Designing a minibinder against a Micromonospora DUF4286 family protein

The target was a DUF4286 family protein from Micromonospora: MTAHRYAVLIALNEDDAEHWRGHVAADRVALTVEDSPRTVEGLRVTVVFVTPLAQRGERFCEVRAVLRRNLAKMRGASRAFHYLSEEPRP

The starting binder was: SLAEEIEELIRELERFEDLPELLRQQIENFKEDFRDLKAYARENRNNPRFTPRQRRNALEGLRQQVRFLREAIERYKAREREREREQ

Backbone model:
Amino acid sequence: MTAHRYAVLIALNEDDAEHWRGHVAADRVALTVEDSPRTVEGLRVTVVFVTPLAQRGERFCEVRAVLRRNLAKMRGASRAFHYLSEEPRP
Amino acid sequence: SLAEEIEELIRELERFEDLPELLRQQIENFKEDFRDLKAYARENRNNPRFTPRQRRNALEGLRQQVRFLREAIERYKAREREREREQ
Repeated sequence: MTAHRYAVLIALNEDDAEHWRGHVAADRVALTVEDSPRTVEGLRVTVVFVTPLAQRGERFCEVRAVLRRNLAKMRGASRAFHYLSEEPRP
Repeated sequence: SLAEEIEELIRELERFEDLPELLRQQIENFKEDFRDLKAYARENRNNPRFTPRQRRNALEGLRQQVRFLREAIERYKAREREREREQ
């Protein structure tokens, strides 16, 4: 049995996540205003994207910590978080 | 350079004193993430799927995050000055 590998978007809330949906190839979302870090515990993660607003959610540090651990367990996965910018096309 | 700007911003944040643990933790988190991004860029310098544009975009995103943290710290400090004035 092979578990699927996920690209996760960390966003503030659903509106924030929807704004970025067409701009990043993510197949799971973690919301920093409401989601328990348990929603991403144990998830096999290959890449993490972070919106500019994500840090405003009170659960940001907890969600970050779980996803950082998940990335560290994946051979060949990027350990770097990919922080998104409102200025992606200068 | 953009990496040098991020280093300077982080050093600026480290000079703030008497921060609540959450804000201090966020400074350390961004230091760690910056370290990881630099390592990733070095490991992927010859990877055609990690373009110079993508590298720049990732660094710009981190810079924006550190700037937002600076704003949050400044708001905290402003509230602390207001509280002290009311005593």

All structures and binding outcomes here were computed, not measured.

1. The starting binder, our first template, received Asp36→Glu and Gln65→Glu, and the design ranked far lower. Asp36 had formed a salt bridge with the target's Arg68, while Gln65 had hydrogen-bonded to the target's Gln55 and Thr51 backbone. No reliable pose emerged. Glutamate cannot donate hydrogen bonds as glutamine does, which may have mattered, but either mutation could have been responsible.

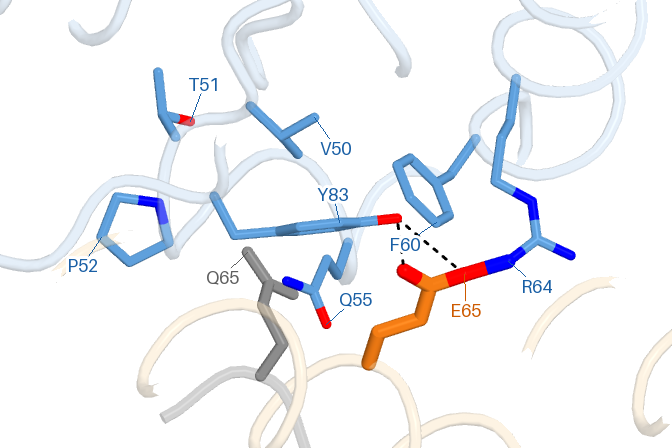
Gln65→Glu, with the old side chain in gray, the new one in orange, and target residues including Thr51, Gln55 and Tyr83 in blue. Only one of the repeated predictions is pictured each time, with dashes for its possible hydrogen bonds; the text counts only contacts that most of the models share.

2. With Gln65→Asn and Leu69→Gln, both in helix 3, predicted affinity rose. The shorter Asn65 gave up the bond to the target's Thr51 but still hydrogen-bonded to its Gln55, and lay against both Gln55 and Tyr83. Position 69 only grazed the target's Gln55, before and after. A compact amide may have suited position 65, although this pair alone could not show it. The design became the template.

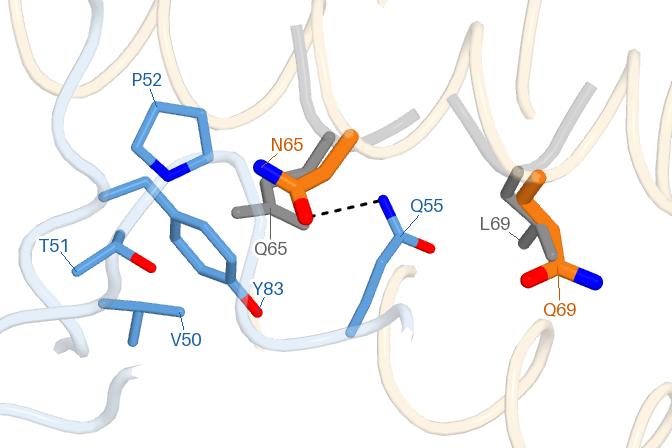
Gln65→Asn and Leu69→Gln beside the target's Thr51, Pro52, Gln55 and Tyr83.

3. Next came Ala58→Leu and Glu60→Ile, and the design was superior by the score. Ala58 had scarcely reached the target's Tyr83, whereas Leu58 rested against the target's His82. Ile60, like the glutamate before it, only brushed the target's Ser85, and it also approached its Glu87. The gain could have come from added nonpolar contact, from removing a negative charge near that target glutamate, or from both. Both mutations were carried forward.

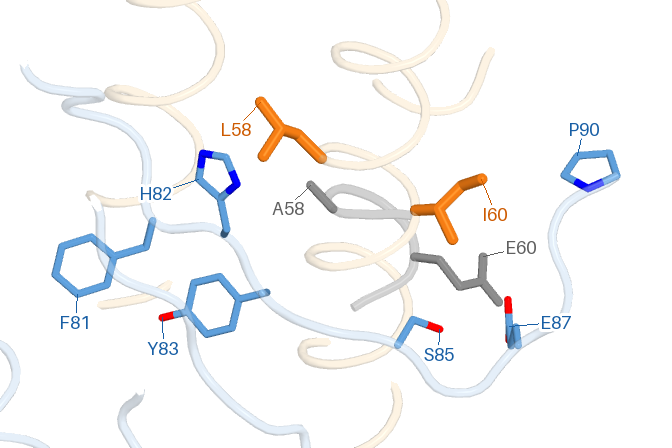
Ala58→Leu and Glu60→Ile with the target's His82, Tyr83, Ser85 and Glu87.

4. Glu32→Tyr with Leu58→Gln made predicted affinity fall sharply. Glu32, in helix 2, had formed salt bridges with the target's Arg64 and Arg68, but the tyrosine hardly met Arg68. Gln58 replaced packing against the target's His82 with a hydrogen bond. The binder shifted, and its Asn29 lost its hydrogen bonds to the target's Arg64. Removing an acid from between two arginines was a plausible cause, though it was not tested alone. Neither mutation was kept.

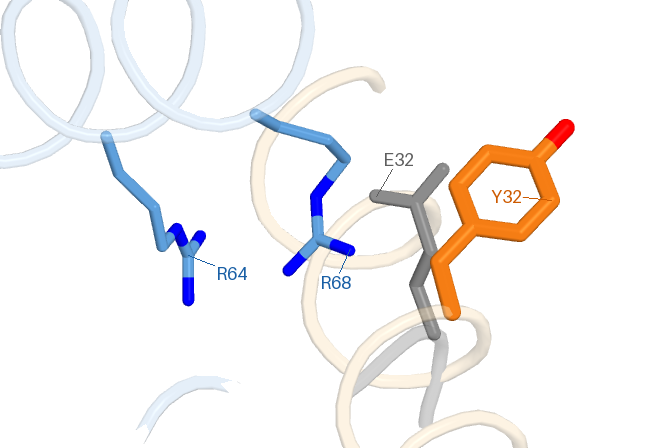
Glu32→Tyr facing the target's Arg64 and Arg68.

5. Gln69→Leu, which restored the starting residue, ranked higher. The template's glutamine had leaned on the target's Gln55 and the leucine only skimmed it, so direct contact did not explain the gain. Leucine favors helices and may have steadied helix 3; nearby, the binder's Asn65 regained a hydrogen bond to the target's Gln55. The result also suggested that Asn65 had been the useful half of design 2. This became the template.

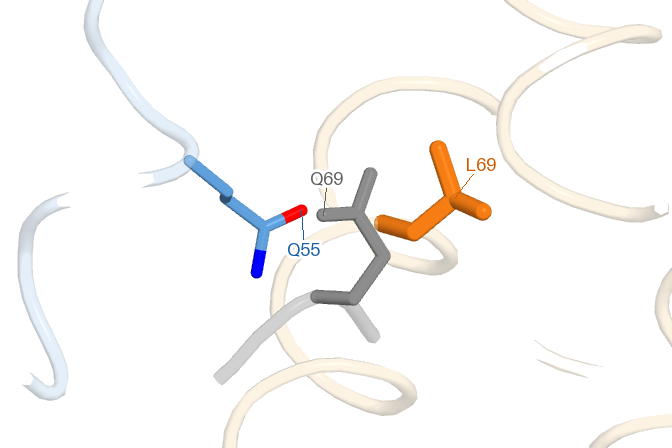
Gln69→Leu next to the target's Gln55.

6. The design carrying Gly61→Lys and Phe68→Met was far inferior by the score. Gly61 had sat at the edge of the target's Tyr83, Leu84 and Ser85, and Phe68 had lain against the target's Gln55 and Arg56. The variant could not be placed with confidence. A lysine may have been too bulky where glycine had left room, or the aromatic ring may have been missed. The template stood.

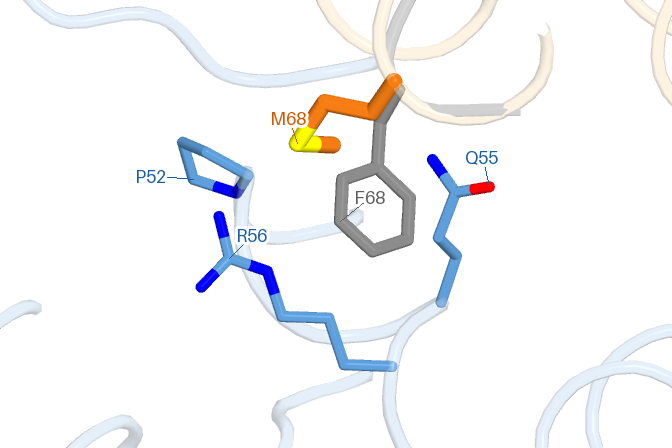
Phe68→Met, laid onto the template's pose, near the target's Pro52, Gln55 and Arg56.

7. After Glu12→Gln and Asn29→Phe, predicted affinity fell steeply. Position 12, in helix 1, made no lasting target contact in either form. Phe29 packed against the target's Cys61 and Arg64 and kept the backbone hydrogen bond to that arginine, but it could not replace the bond from asparagine's side chain. That loss seemed the likelier cause, although an indirect effect of Gln12 remained possible. Both were dropped.

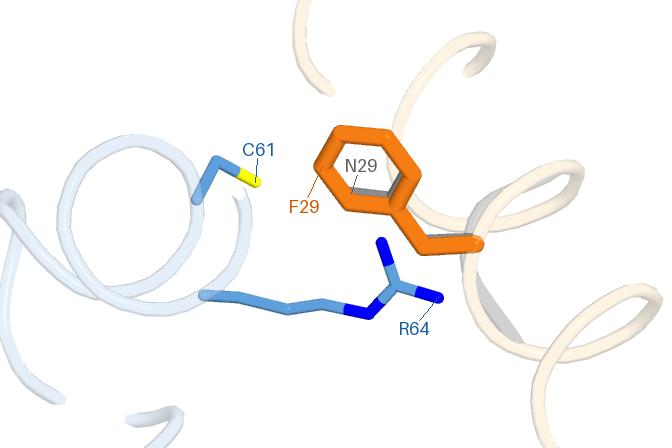
Asn29→Phe with the target's Cys61 and Arg64.

8. Tyr40→Glu, on its own, ranked far lower. The tyrosine in helix 2 had covered the target's Ser78, Ala80 and His82, all in a loop. Glutamate instead made hydrogen bonds to that loop, at Ser78 and the backbone of Ala80. These apparently did not repay the loss of a broad ring, perhaps because a charged group is costly to draw out of water. Tyr40 stayed.

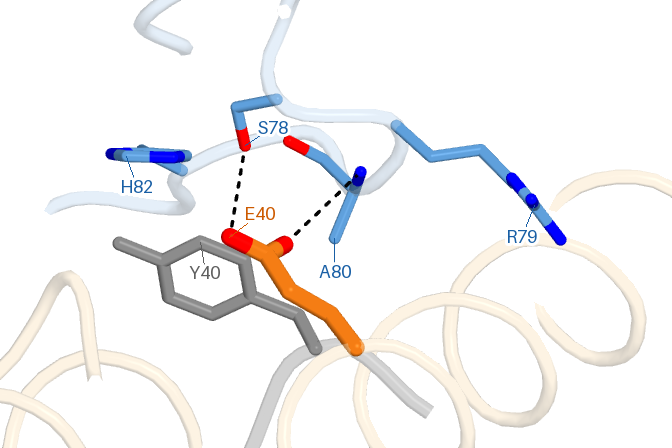
Tyr40→Glu against the target's Ser78, Arg79, Ala80 and His82.

9. Pairing Leu62→Met with Leu69→Glu gave a design that was inferior by the score. Met62 touched the target's Tyr83 as leucine had, and Glu69 added a backbone hydrogen bond to the target's Gln55. The contacts offered no clear reason for the decline. Methionine's flexibility or the loss of leucine's nonpolar bulk at 69 might have contributed, and both leucines were retained.

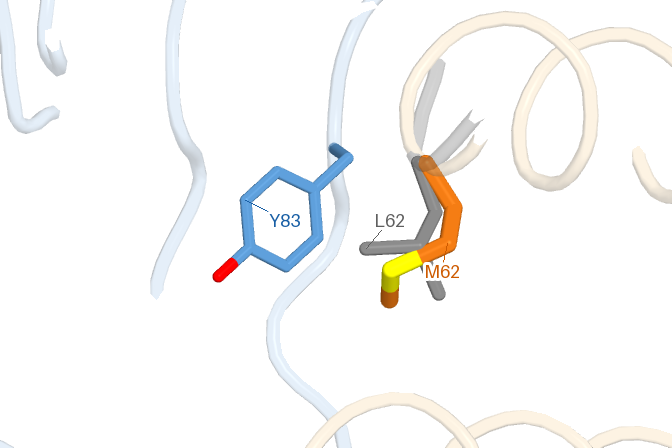
Leu62→Met beside the target's Tyr83.

10. With Asn65→Trp and Phe68→Glu, predicted affinity fell. The tryptophan spread across the target's Val50, Ala54, Gln55, Phe60 and Tyr83, but lacked the side-chain hydrogen bond to Gln55. Glu68 made only glancing contacts, and the binder's Phe30 came away from the target's Gln55 and Tyr83. Wider contact at one position thus came with losses at others, which may have outweighed it. The template was unchanged.

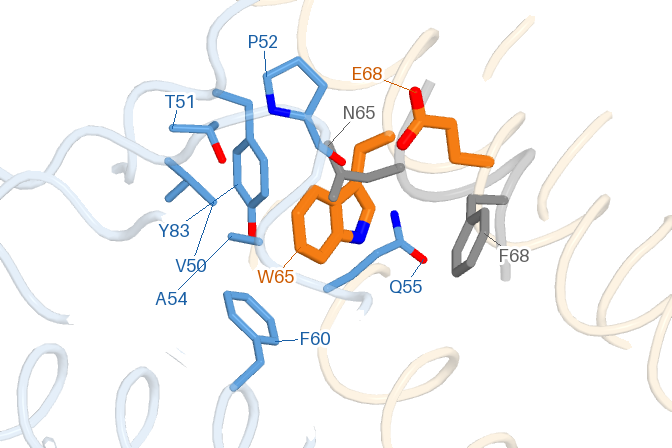
Asn65→Trp and Phe68→Glu among the target's Val50, Pro52, Gln55, Phe60 and Tyr83.

11. Gln26→Ile and Ile60→Gln left the ranking about level. Position 26 moved its contact from the target's Cys61 to the adjacent Phe60, and binder position 60 traded the target's Ser85 for Arg89. Both positions may have been tolerant, or a gain at one may have hidden a loss at the other. Neither mutation was adopted.

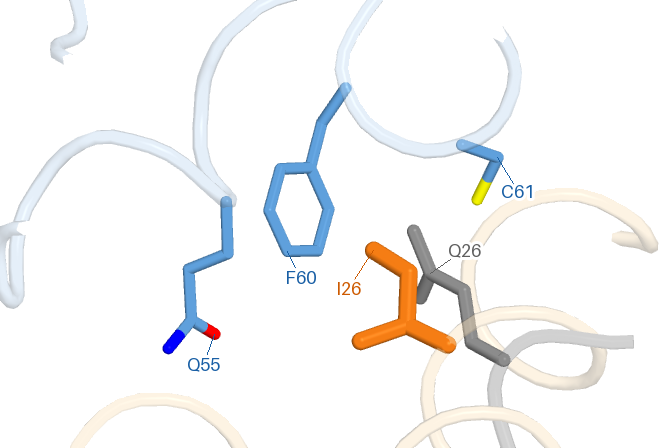
Gln26→Ile near the target's Gln55, Phe60 and Cys61.

12. Phe30→Leu and Leu37→Ala shrank two side chains in helix 2, and the design ranked lower. Phe30 had pressed against the target's Gln55 and Tyr83, which leucine hardly reached. Position 37 had only marginal contact with the target's Ala80 either way. Lost aromatic packing was the more visible explanation, though Leu37 may also have supported the binder's fold. The pair was set aside.

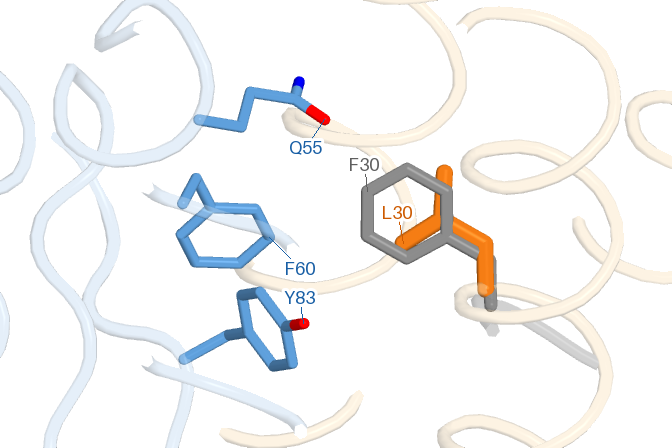
Phe30→Leu with the target's Gln55, Phe60 and Tyr83.

13. The single mutation Leu69→Val was inferior by the score. Both side chains merely grazed the target's Gln55, but with valine the binder's Phe30 lost its packing against the target's Gln55 and Tyr83. The effect therefore looked indirect. Valine is shorter and less suited to a helix, and leucine, also preferred over glutamine, may have held its neighbors in place better. Leu69 remained.

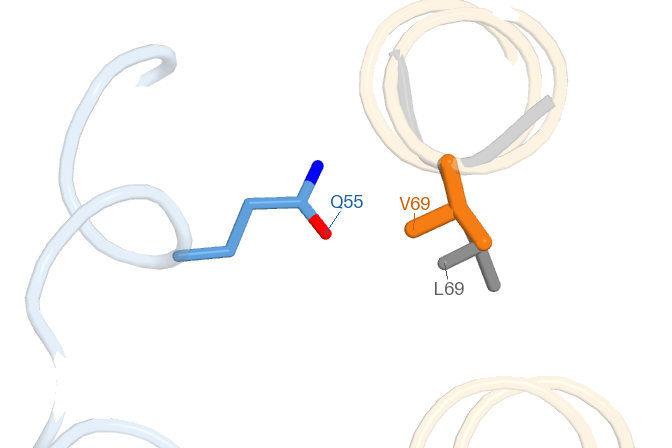
Leu69→Val alongside the target's Gln55.

14. With Gln64→His, predicted affinity was essentially unchanged. The glutamine had made faint contact with the target's Pro52, Leu84 and Ser85, while histidine settled against that proline and hydrogen-bonded to its backbone. The added contacts brought no evident benefit, possibly because they only replaced interactions with water. The template kept Gln64.

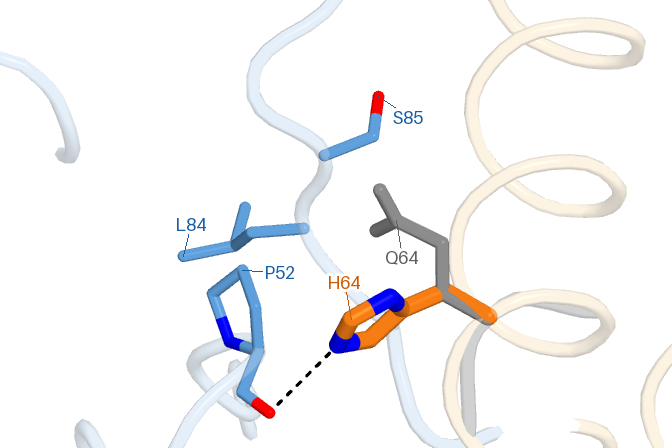
Gln64→His near the target's Pro52, Leu84 and Ser85.

15. Gln64→Glu and Asn65→Asp turned two neighboring amides into acids, and the design ranked far lower. Gln64 had been peripheral, but Asn65 had hydrogen-bonded to the target's Gln55 and rested on its Tyr83. There was no trustworthy pose to examine. Since the shapes hardly changed, the added charge or the loss of hydrogen-bond donors was the probable cause. Neither acid was carried forward.

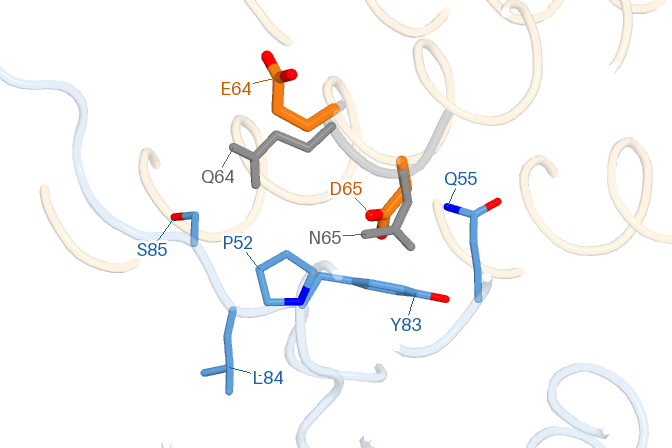
Gln64→Glu and Asn65→Asp, laid onto the template's pose, with the target's Pro52, Gln55, Tyr83 and Leu84.

16. Asn29→Gln came with Asn57→Tyr, and predicted affinity fell. The longer Gln29 hydrogen-bonded to the backbone of the target's Cys61 and lost the side-chain bond to the target's Arg64. Tyr57 reached the target's Ser85 and Arg89, where asparagine had made little contact, while the binder's Phe68 slipped from the target's Gln55 and Arg56 to Pro52. As in design 7, the missing bond to arginine may have mattered, but again a second mutation clouded the comparison. The template held.

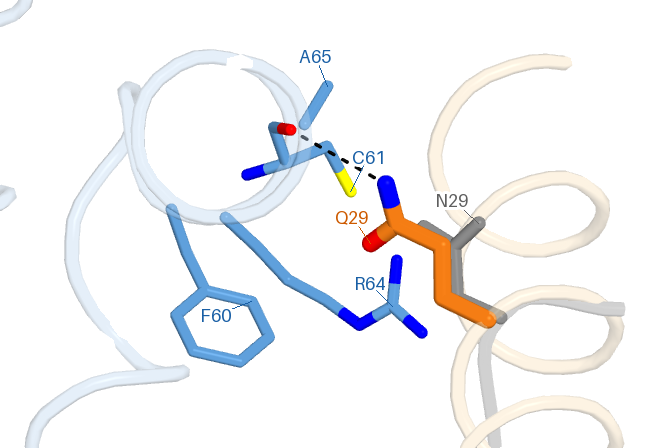
Asn29→Gln beside the target's Phe60, Cys61, Arg64 and Ala65.

17. Asn65→Asp together with Phe68→Tyr was far inferior by the score. Both original residues had engaged the target's Gln55, and the variant yielded no dependable pose. The tyrosine's hydroxyl could have contributed, but designs 1 and 15 had fared the same way with different partner mutations, which pointed to the acid at position 65. Both mutations were discarded.

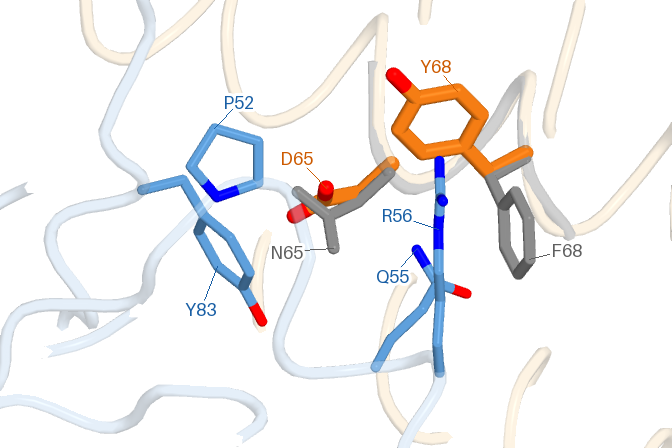
Asn65→Asp and Phe68→Tyr, laid onto the template's pose, by the target's Pro52, Gln55, Arg56 and Tyr83.

The best overall was design 5, which differed from the start by Ala58→Leu, Glu60→Ile and Gln65→Asn. It ranked far higher than the starting binder, and its interface was predicted with confidence.

Its sequence was: SLAEEIEELIRELERFEDLPELLRQQIENFKEDFRDLKAYARENRNNPRFTPRQRRNLLIGLRQNVRFLREAIERYKAREREREREQ

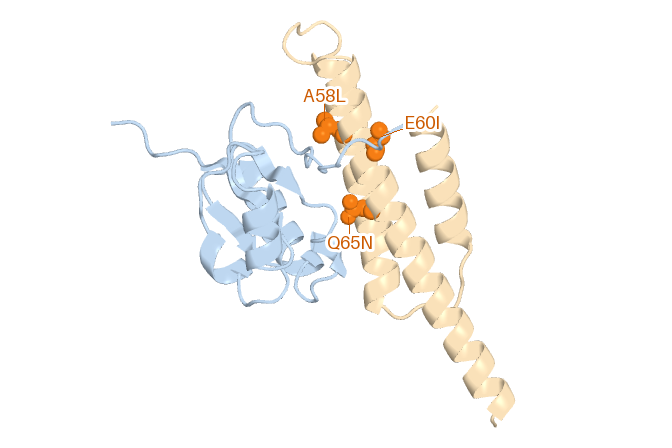
The whole final complex, with the target in pale blue, the binder in pale orange, and the side chains that differ from the start as orange spheres.

So what did this target want from a binder? Along helix 2, the predictions favored acids at 32, 33 and 36, facing the target's Arg64 and Arg68, with a short amide at 29 to hydrogen-bond to the first of those arginines. They also favored aromatic rings, with Phe30 against the target's Gln55 and Tyr83, and Tyr40 across the target's Ser78, Ala80 and His82. Of these binder positions only 40 was tested alone, and the case for 33 rested on its contacts.

Along helix 3, the predictions favored a small neutral amide at 65 and phenylalanine at 68, both engaging the target's Gln55, with leucines at 58 and 62 against the target's His82 and Tyr83. Leucine was preferred at 69 despite its slight contact, while binder positions 26, 60 and 64 appeared to accept some neutral alternatives.

The changes to avoid, by these predictions, were glutamate at 40, valine or glutamine at 69 and, on repeated evidence from paired mutations, an acid at 65. Designs that removed the acid at 32, replaced Asn29, lost the ring at 30 or 68, or put lysine at 61 also ranked lower, though each carried a second mutation. Extra hydrogen bonds or wider packing did not by themselves ensure a rise in predicted affinity.